# Antibody substitutions against a Pseudomonas gp16-family protein

A glutamate near the target's C-terminus sits among histidine, arginine and tyrosine side chains of the starting antibody Fv. The target is a phage-associated protein of the BcepMu gp16 family from Pseudomonas, possibly a single domain of it. Every structure and binding outcome here is a computational prediction, with no laboratory measurement behind it.

Target sequence: MHGIRTAAQARAWLDQQGKSVQEFAREHGVDPATTYQVLSGRKKGRRGESHRVAVLLGMKEGVVPERAPS

Starting Fv: VH: EVQLVESGGGLVQPGGSLRLSCAASGFTFSYHYMNWVRQAPGKGLEWVSYITALGGSTYYADSVKGRFTISRDNAKNSLYLQMNSLRAEDTAVYYCARTQIVVRSGSPSYMFAYWGQGTLVTVSS VL: DIVMTQSPLSLPVTPGEPASISCRSSQSLLNSNGVNFLDWYLQKPGQSPQLLIYLVSTRASGVPDRFSGSGSGTDFTLKISRVEAEDVGVYYCMQSLNLYTFGQGTRLEIK

The predicted pose of the binder on its target:
Amino acid sequence: MHGIRTAAQARAWLDQQGKSVQEFAREHGVDPATTYQVLSGRKKGRRGESHRVAVLLGMKEGVVPERAPS
Amino acid sequence: EVQLVESGGGLVQPGGSLRLSCAASGFTFSYHYMNWVRQAPGKGLEWVSYITALGGSTYYADSVKGRFTISRDNAKNSLYLQMNSLRAEDTAVYYCARTQIVVRSGSPSYMFAYWGQGTLVTVSS
Amino acid sequence: DIVMTQSPLSLPVTPGEPASISCRSSQSLLNSNGVNFLDWYLQKPGQSPQLLIYLVSTRASGVPDRFSGSGSGTDFTLKISRVEAEDVGVYYCMQSLNLYTFGQGTRLEIK
Repeated sequence: MHGIRTAAQARAWLDQQGKSVQEFAREHGVDPATTYQVLSGRKKGRRGESHRVAVLLGMKEGVVPERAPS
Repeated sequence: EVQLVESGGGLVQPGGSLRLSCAASGFTFSYHYMNWVRQAPGKGLEWVSYITALGGSTYYADSVKGRFTISRDNAKNSLYLQMNSLRAEDTAVYYCARTQIVVRSGSPSYMFAYWGQGTLVTVSS
Repeated sequence: DIVMTQSPLSLPVTPGEPASISCRSSQSLLNSNGVNFLDWYLQKPGQSPQLLIYLVSTRASGVPDRFSGSGSGTDFTLKISRVEAEDVGVYYCMQSLNLYTFGQGTRLEIK
């Protein structure tokens, strides 16, 4: 798919905007720790908040999920 | 079921103030950017303001900048619009709208997939 | 400032016939990744607006396939292949490249 980012590309994309992980997480109401884990490759973004983070970072395409599992 | 319910509209004199509220339910409120969009009677839609999920950033249309303040209380699932120095041209139905984010080709895009029913603000002498 | 201009402003249509609504932006809505930031909304009589089509051509959930969108850059079109009575309302395009600006609306009516 065109435009899907790797973890390295997602880190570069945040840097190009002058945006920290903490600022990104605050914008979207997501956990900074989960965001770091997705960017490091420690989480694949398959389910729950890590999936939402992966889509927001452009590492997956689609509609960002509107509900989180509890 | 996603629900957005606006309140606080009414009749106000020019130069006056009103505070609108939007009560949200059926979704995780703190995940979503929220918006106010207005519609003057018999006229088209005008975006007014948005606020990021945790309230870190706010943005305004030029027509309201410096007079209106958007805010949110995520513990109460509520969005607010403080309107000061009201003018006749602020007369409109005010809608609360939730942003949907869609990522395509690495680009995030933002649109309004869920809307409340609106609350009428009338600014008149 | 990005200005969005719709035509026609009023569109009477016979049921079962096609309809076409034009939307033009004062600036290109195409970004460097090839994405056009153009959406369509419908406001039925007495109702709140609803998202109809996003990113030029993608139908929102529940929108029938008789609705289609096309275009790029500054020129965009919404088409309805066979107008039905429930399609009556005001159609708005919106740019989302730089904040948000709606077109002035096209009122679709059954004649």

The prefixes H: and L: mark the antibody's heavy and light chains, and unprefixed residues belong to the target. Numbering is sequential along each chain. Each round modifies the running best and is compared with it.

## Round 1: H:T52L

H:Thr52, in CDR-H2, rests against Glu27. With leucine in its place, predicted binding is much weaker. The variant cannot be placed reliably on the target, so its contacts are unknown. A larger, purely hydrophobic side chain may fit poorly beside this charged helix residue.

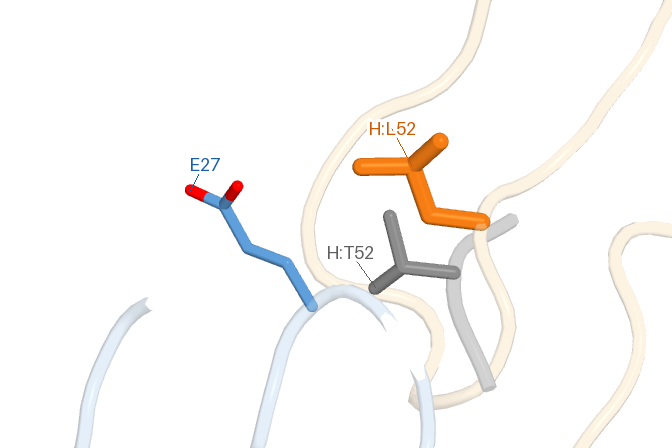
H:T52L beside Glu27, with the old side chain in gray, the new one in orange and target residues in blue. Dashes in these pictures mark polar contacts in a single prediction; the text counts only contacts that most of the models share.

## Round 2: H:A53R

H:Ala53 forms a backbone-to-backbone hydrogen bond with Glu27 and touches His28. The arginine variant underperforms badly in silico. No trustworthy pose emerges, but such a close backbone approach probably leaves little room for a long, charged side chain.

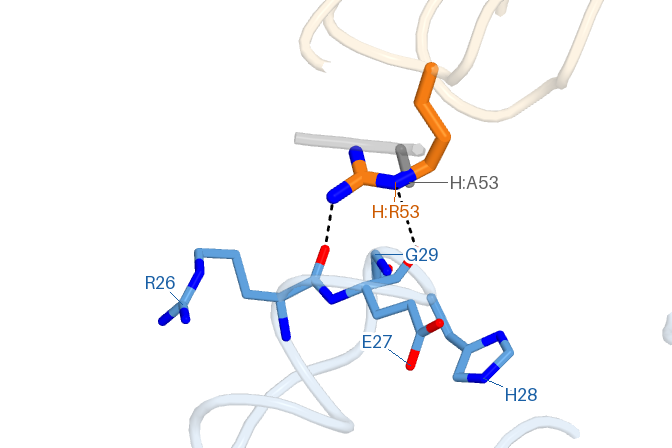
H:A53R with Arg26, Glu27, His28 and Gly29.

## Round 3: H:T52D

Aspartate now replaces the threonine that lies against Glu27. This variant is expected to be a stronger binder and becomes the running best.

H:Asp52 keeps the Glu27 contact and H:Tyr33 gains one, while H:Leu54 loses its backbone hydrogen bond to Arg26. These shifts do not clearly explain the gain. Unlike leucine, aspartate is short and polar, and nearby Arg26 may favor its negative charge.

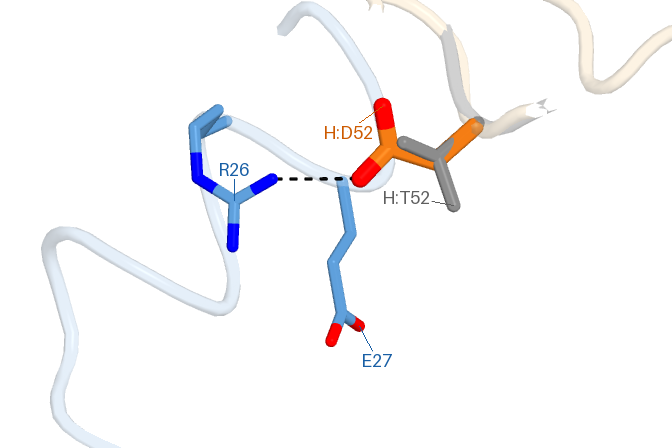
H:T52D with Arg26 and Glu27.

## Round 4: H:I101T

H:Ile101, in CDR-H3, nestles against Leu56 and Val64 and hydrogen-bonds to Val64, backbone to backbone. Threonine makes predicted binding far weaker. The modelled arrangement is too uncertain to interpret, though a smaller side chain bearing a hydroxyl would plausibly cover this hydrophobic patch less well.

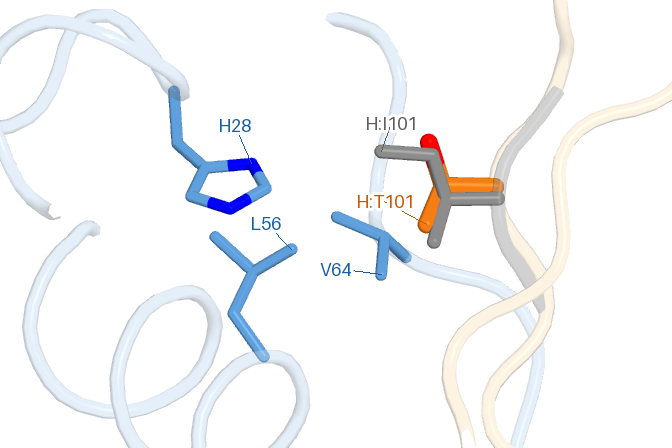
H:I101T with His28, Leu56 and Val64.

## Round 5: H:Y33I

The ring of H:Tyr33, in CDR-H1, lies against Glu27 and His28. The isoleucine variant is expected to be a much weaker binder. H:Ile33 only grazes those residues, suggesting that a short, branched side chain lacks the ring's reach and flat surface.

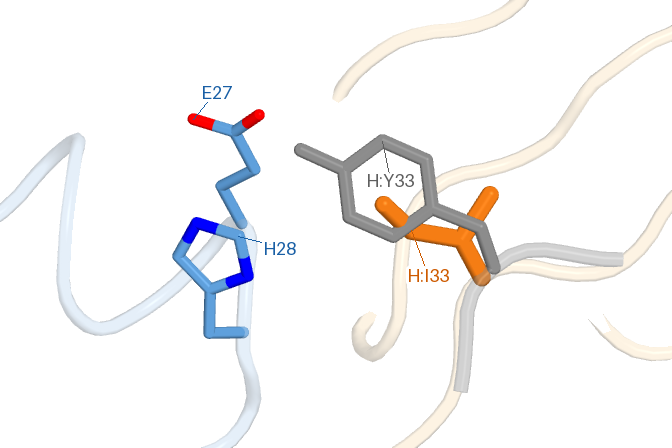
H:Y33I with Glu27 and His28.

## Round 6: H:G26Y

H:Gly26, in CDR-H1, has no stable contact with the target. Tyrosine leaves predicted binding about the same, and the running best stands. The new ring finds no lasting partner either, presumably because it lies outside the interface.

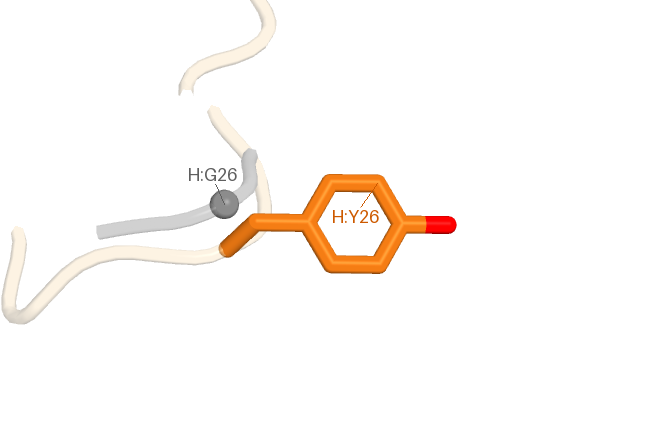
H:G26Y, with no target residue close enough to draw.

## Round 7: H:Y114M

H:Tyr114, in CDR-H3, hydrogen-bonds to Glu66. The methionine variant performs comparably in silico and is not carried forward. H:Met114 makes no persistent target contact, so the lost bond seems dispensable, perhaps because water or other antibody residues can satisfy Glu66.

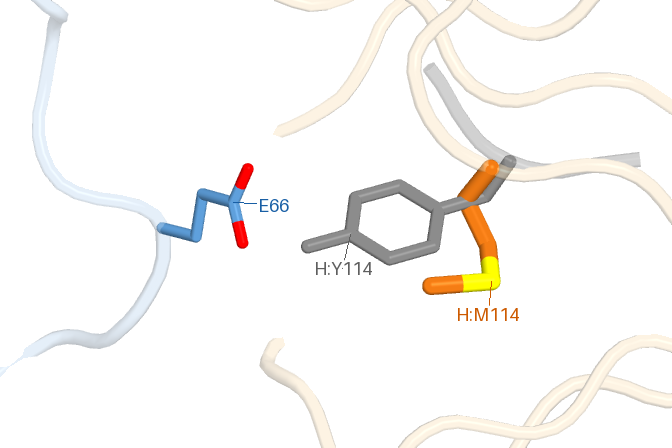
H:Y114M with Glu66.

## Round 8: H:G106M

H:Gly106, in CDR-H3, meets the target's N-terminal loop through backbone hydrogen bonds to Gly3 and Arg5. With methionine, predicted binding is stronger, and this design takes over as the running best.

H:Met106 retains both bonds and also lies along Gly3, Ile4 and Arg5. Elsewhere, H:Tyr31 gains a hydrogen bond to Glu49. The flexible, nonpolar side chain probably helps by covering surface that glycine leaves bare.

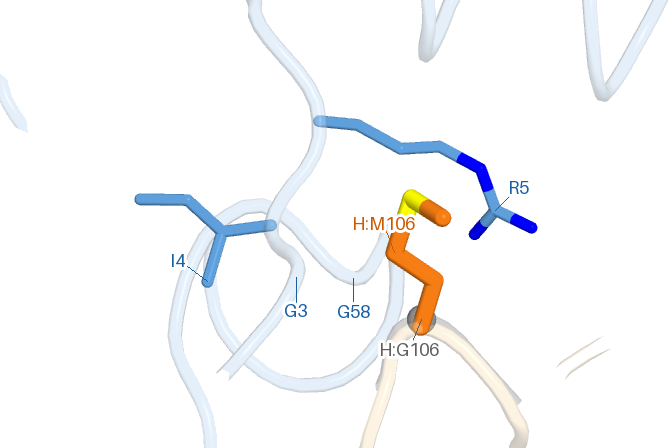
H:G106M with Gly3, Ile4, Arg5 and Gly58.

## Round 9: H:Y33N

In the running best, H:Tyr33 leans on His28. Asparagine here underperforms by a wide margin in silico. Its placement is unreliable, but the result fits the isoleucine round: neither shorter side chain, polar or nonpolar, appears able to stand in for the ring.

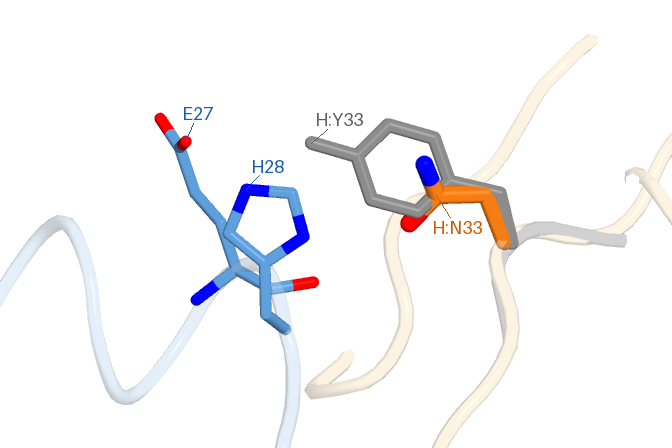
H:Y33N, laid onto the earlier design's pose, with Glu27 and His28.

## Round 10: H:Y33F and H:I101T

Phenylalanine replaces H:Tyr33, which contacts His28, and threonine replaces H:Ile101, which contacts Leu56 and Val64. Together they give much weaker predicted binding.

H:Phe33 touches Glu27 and His28. H:Thr101 keeps its Val64 contact and backbone bond but misses Leu56. Since H:I101T alone is heavily penalized in round 4, it could account for this result, and the effect of phenylalanine remains unresolved.

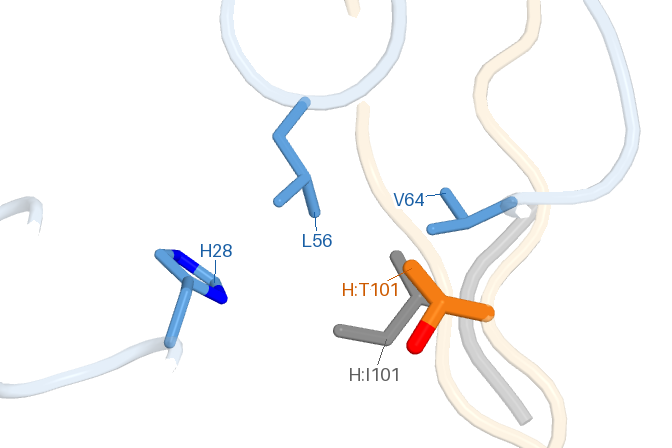
H:I101T with His28, Leu56 and Val64.

## Round 11: H:D52L and H:P108L

In the current model, H:Asp52 forms a salt bridge with Arg26 and touches Glu27, while H:Pro108, in CDR-H3, holds no consistent contact. Changing both to leucine yields what is expected to be a far weaker binder.

The variant has no dependable pose. Leucine at H:52 cannot form the salt bridge and also fares poorly in round 1, making it a plausible cause. Replacing proline might disturb the loop as well, but the effects cannot be separated.

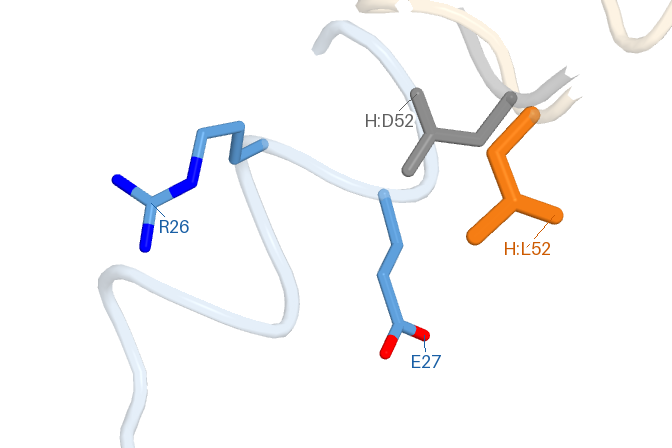
H:D52L with Arg26 and Glu27.

## Round 12: H:T28H and H:S30H

In CDR-H1, H:Thr28 brushes Glu66, Arg67 and Ala68, and H:Ser30 just reaches the target's His28 and Gly29. The double histidine variant outperforms the running best in silico and replaces it.

H:His28 lies along the tail from Glu66 to Pro69 and makes a backbone hydrogen bond with Glu66, whereas H:His30 stays peripheral. H:His32 gains a hydrogen bond to Glu66, and H:Tyr31 trades contact with Arg67 for Val30. Fuller coverage of the tail is a likely explanation, although neither substitution is tested alone.

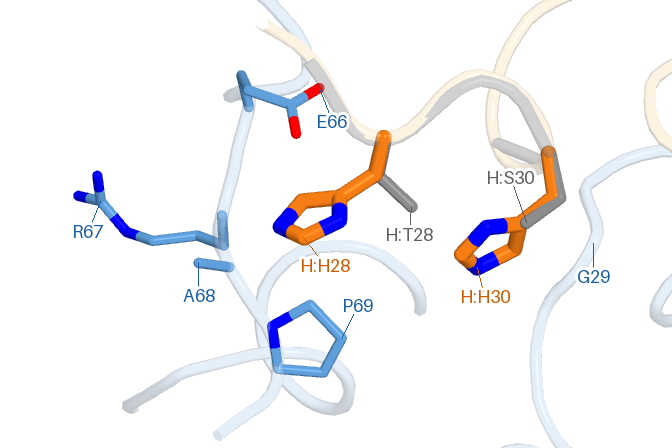
H:T28H and H:S30H with Gly29, Glu66, Arg67, Ala68 and Pro69.

## Round 13: H:I101T

Threonine is tried alone in the updated design, where H:Ile101 still sits against Leu56 and Val64. Predicted binding is again far weaker.

H:Thr101 preserves the Val64 contact and backbone bond but loses Leu56. H:Tyr33 also lets go of the target's His28, and H:Gln100 of Val63. Isoleucine's nonpolar bulk therefore seems to seat the neighboring interface in a way that the backbone bond alone cannot.

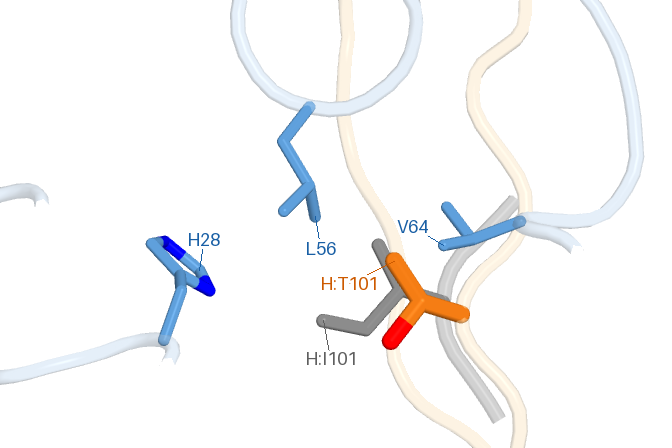
H:I101T with His28, Leu56 and Val64.

## Round 14: H:L54G

H:Leu54, in CDR-H2, rests on Arg26 and Gly29. Glycine brings no appreciable change in silico, so leucine stays. H:Gly54 gives up those contacts but forms a backbone-to-backbone hydrogen bond with Arg26, which may offset the loss.

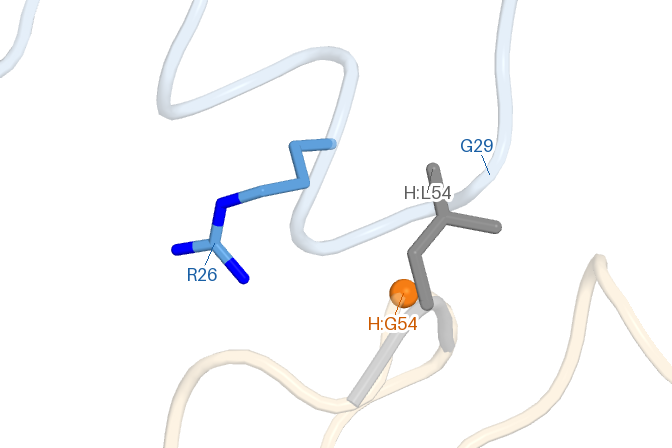
H:L54G with Arg26 and Gly29.

## Round 15: H:L54G and L:T58S

The same removal of the leucine against Arg26 and Gly29 is paired with serine at L:Thr58, a CDR-L2 residue without regular target contact. Predicted binding is essentially unchanged, and neither substitution is kept. H:Gly54 again bonds to the Arg26 backbone, while L:Ser58 remains uninvolved, consistent with an interface built by the heavy chain.

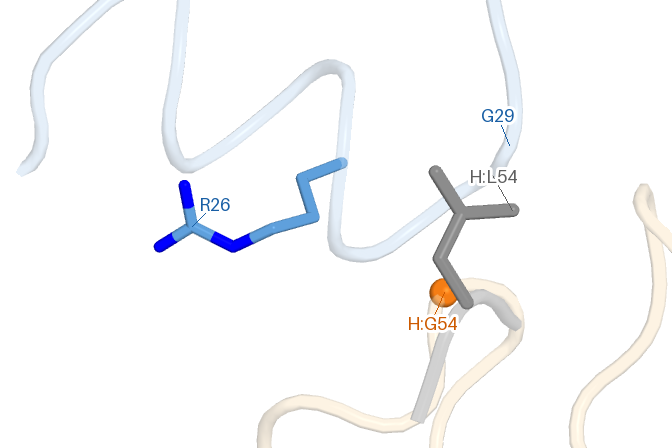
H:L54G with Arg26 and Gly29.

## The resulting design

The overall best is the round 12 design, carrying H:T28H, H:S30H, H:T52D and H:G106M. It is expected to be a much stronger binder than the starting Fv, and its modelled interface is moderately confident.

Final Fv: VH: EVQLVESGGGLVQPGGSLRLSCAASGFHFHYHYMNWVRQAPGKGLEWVSYIDALGGSTYYADSVKGRFTISRDNAKNSLYLQMNSLRAEDTAVYYCARTQIVVRSMSPSYMFAYWGQGTLVTVSS VL: DIVMTQSPLSLPVTPGEPASISCRSSQSLLNSNGVNFLDWYLQKPGQSPQLLIYLVSTRASGVPDRFSGSGSGTDFTLKISRVEAEDVGVYYCMQSLNLYTFGQGTRLEIK

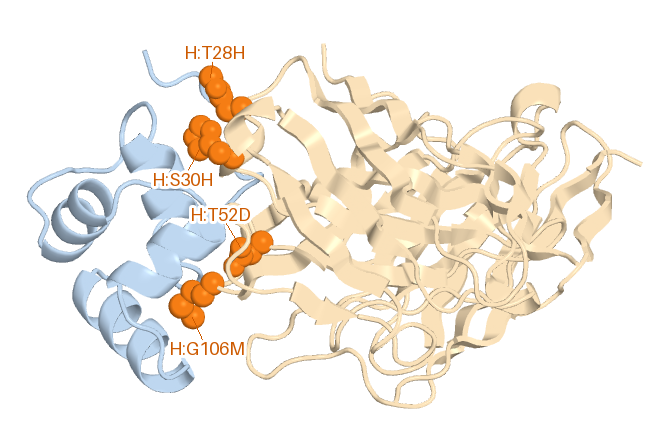
The whole final complex, with the target in pale blue, the binder in pale orange and side chains that differ from the start as orange spheres.

## What this target wants from a binder

The predictions favor a hydrophobic CDR-H3 supported by backbone hydrogen bonds to the target's Gly62 and Val64. Isoleucine at H:101 covers Leu56 and Val64, while methionine at H:106 adds coverage of Gly3 to Arg5.

At the helix end around Arg26 to His28, they favor tyrosine at H:33, a small residue such as alanine at H:53, and aspartate at H:52, although its salt bridge to Arg26 is absent from the final model. The histidine pair at H:28 and H:30 is also favored, with H:His28 lying along Glu66 to Pro69. H:Tyr31 contacts Glu49 and Arg52, but no round tests its importance.

On these predictions, the residues to avoid are threonine at H:101, isoleucine or asparagine at H:33, leucine at H:52 and arginine at H:53. The substitutions tried at H:26, H:54, H:114 and L:58 make little computed difference.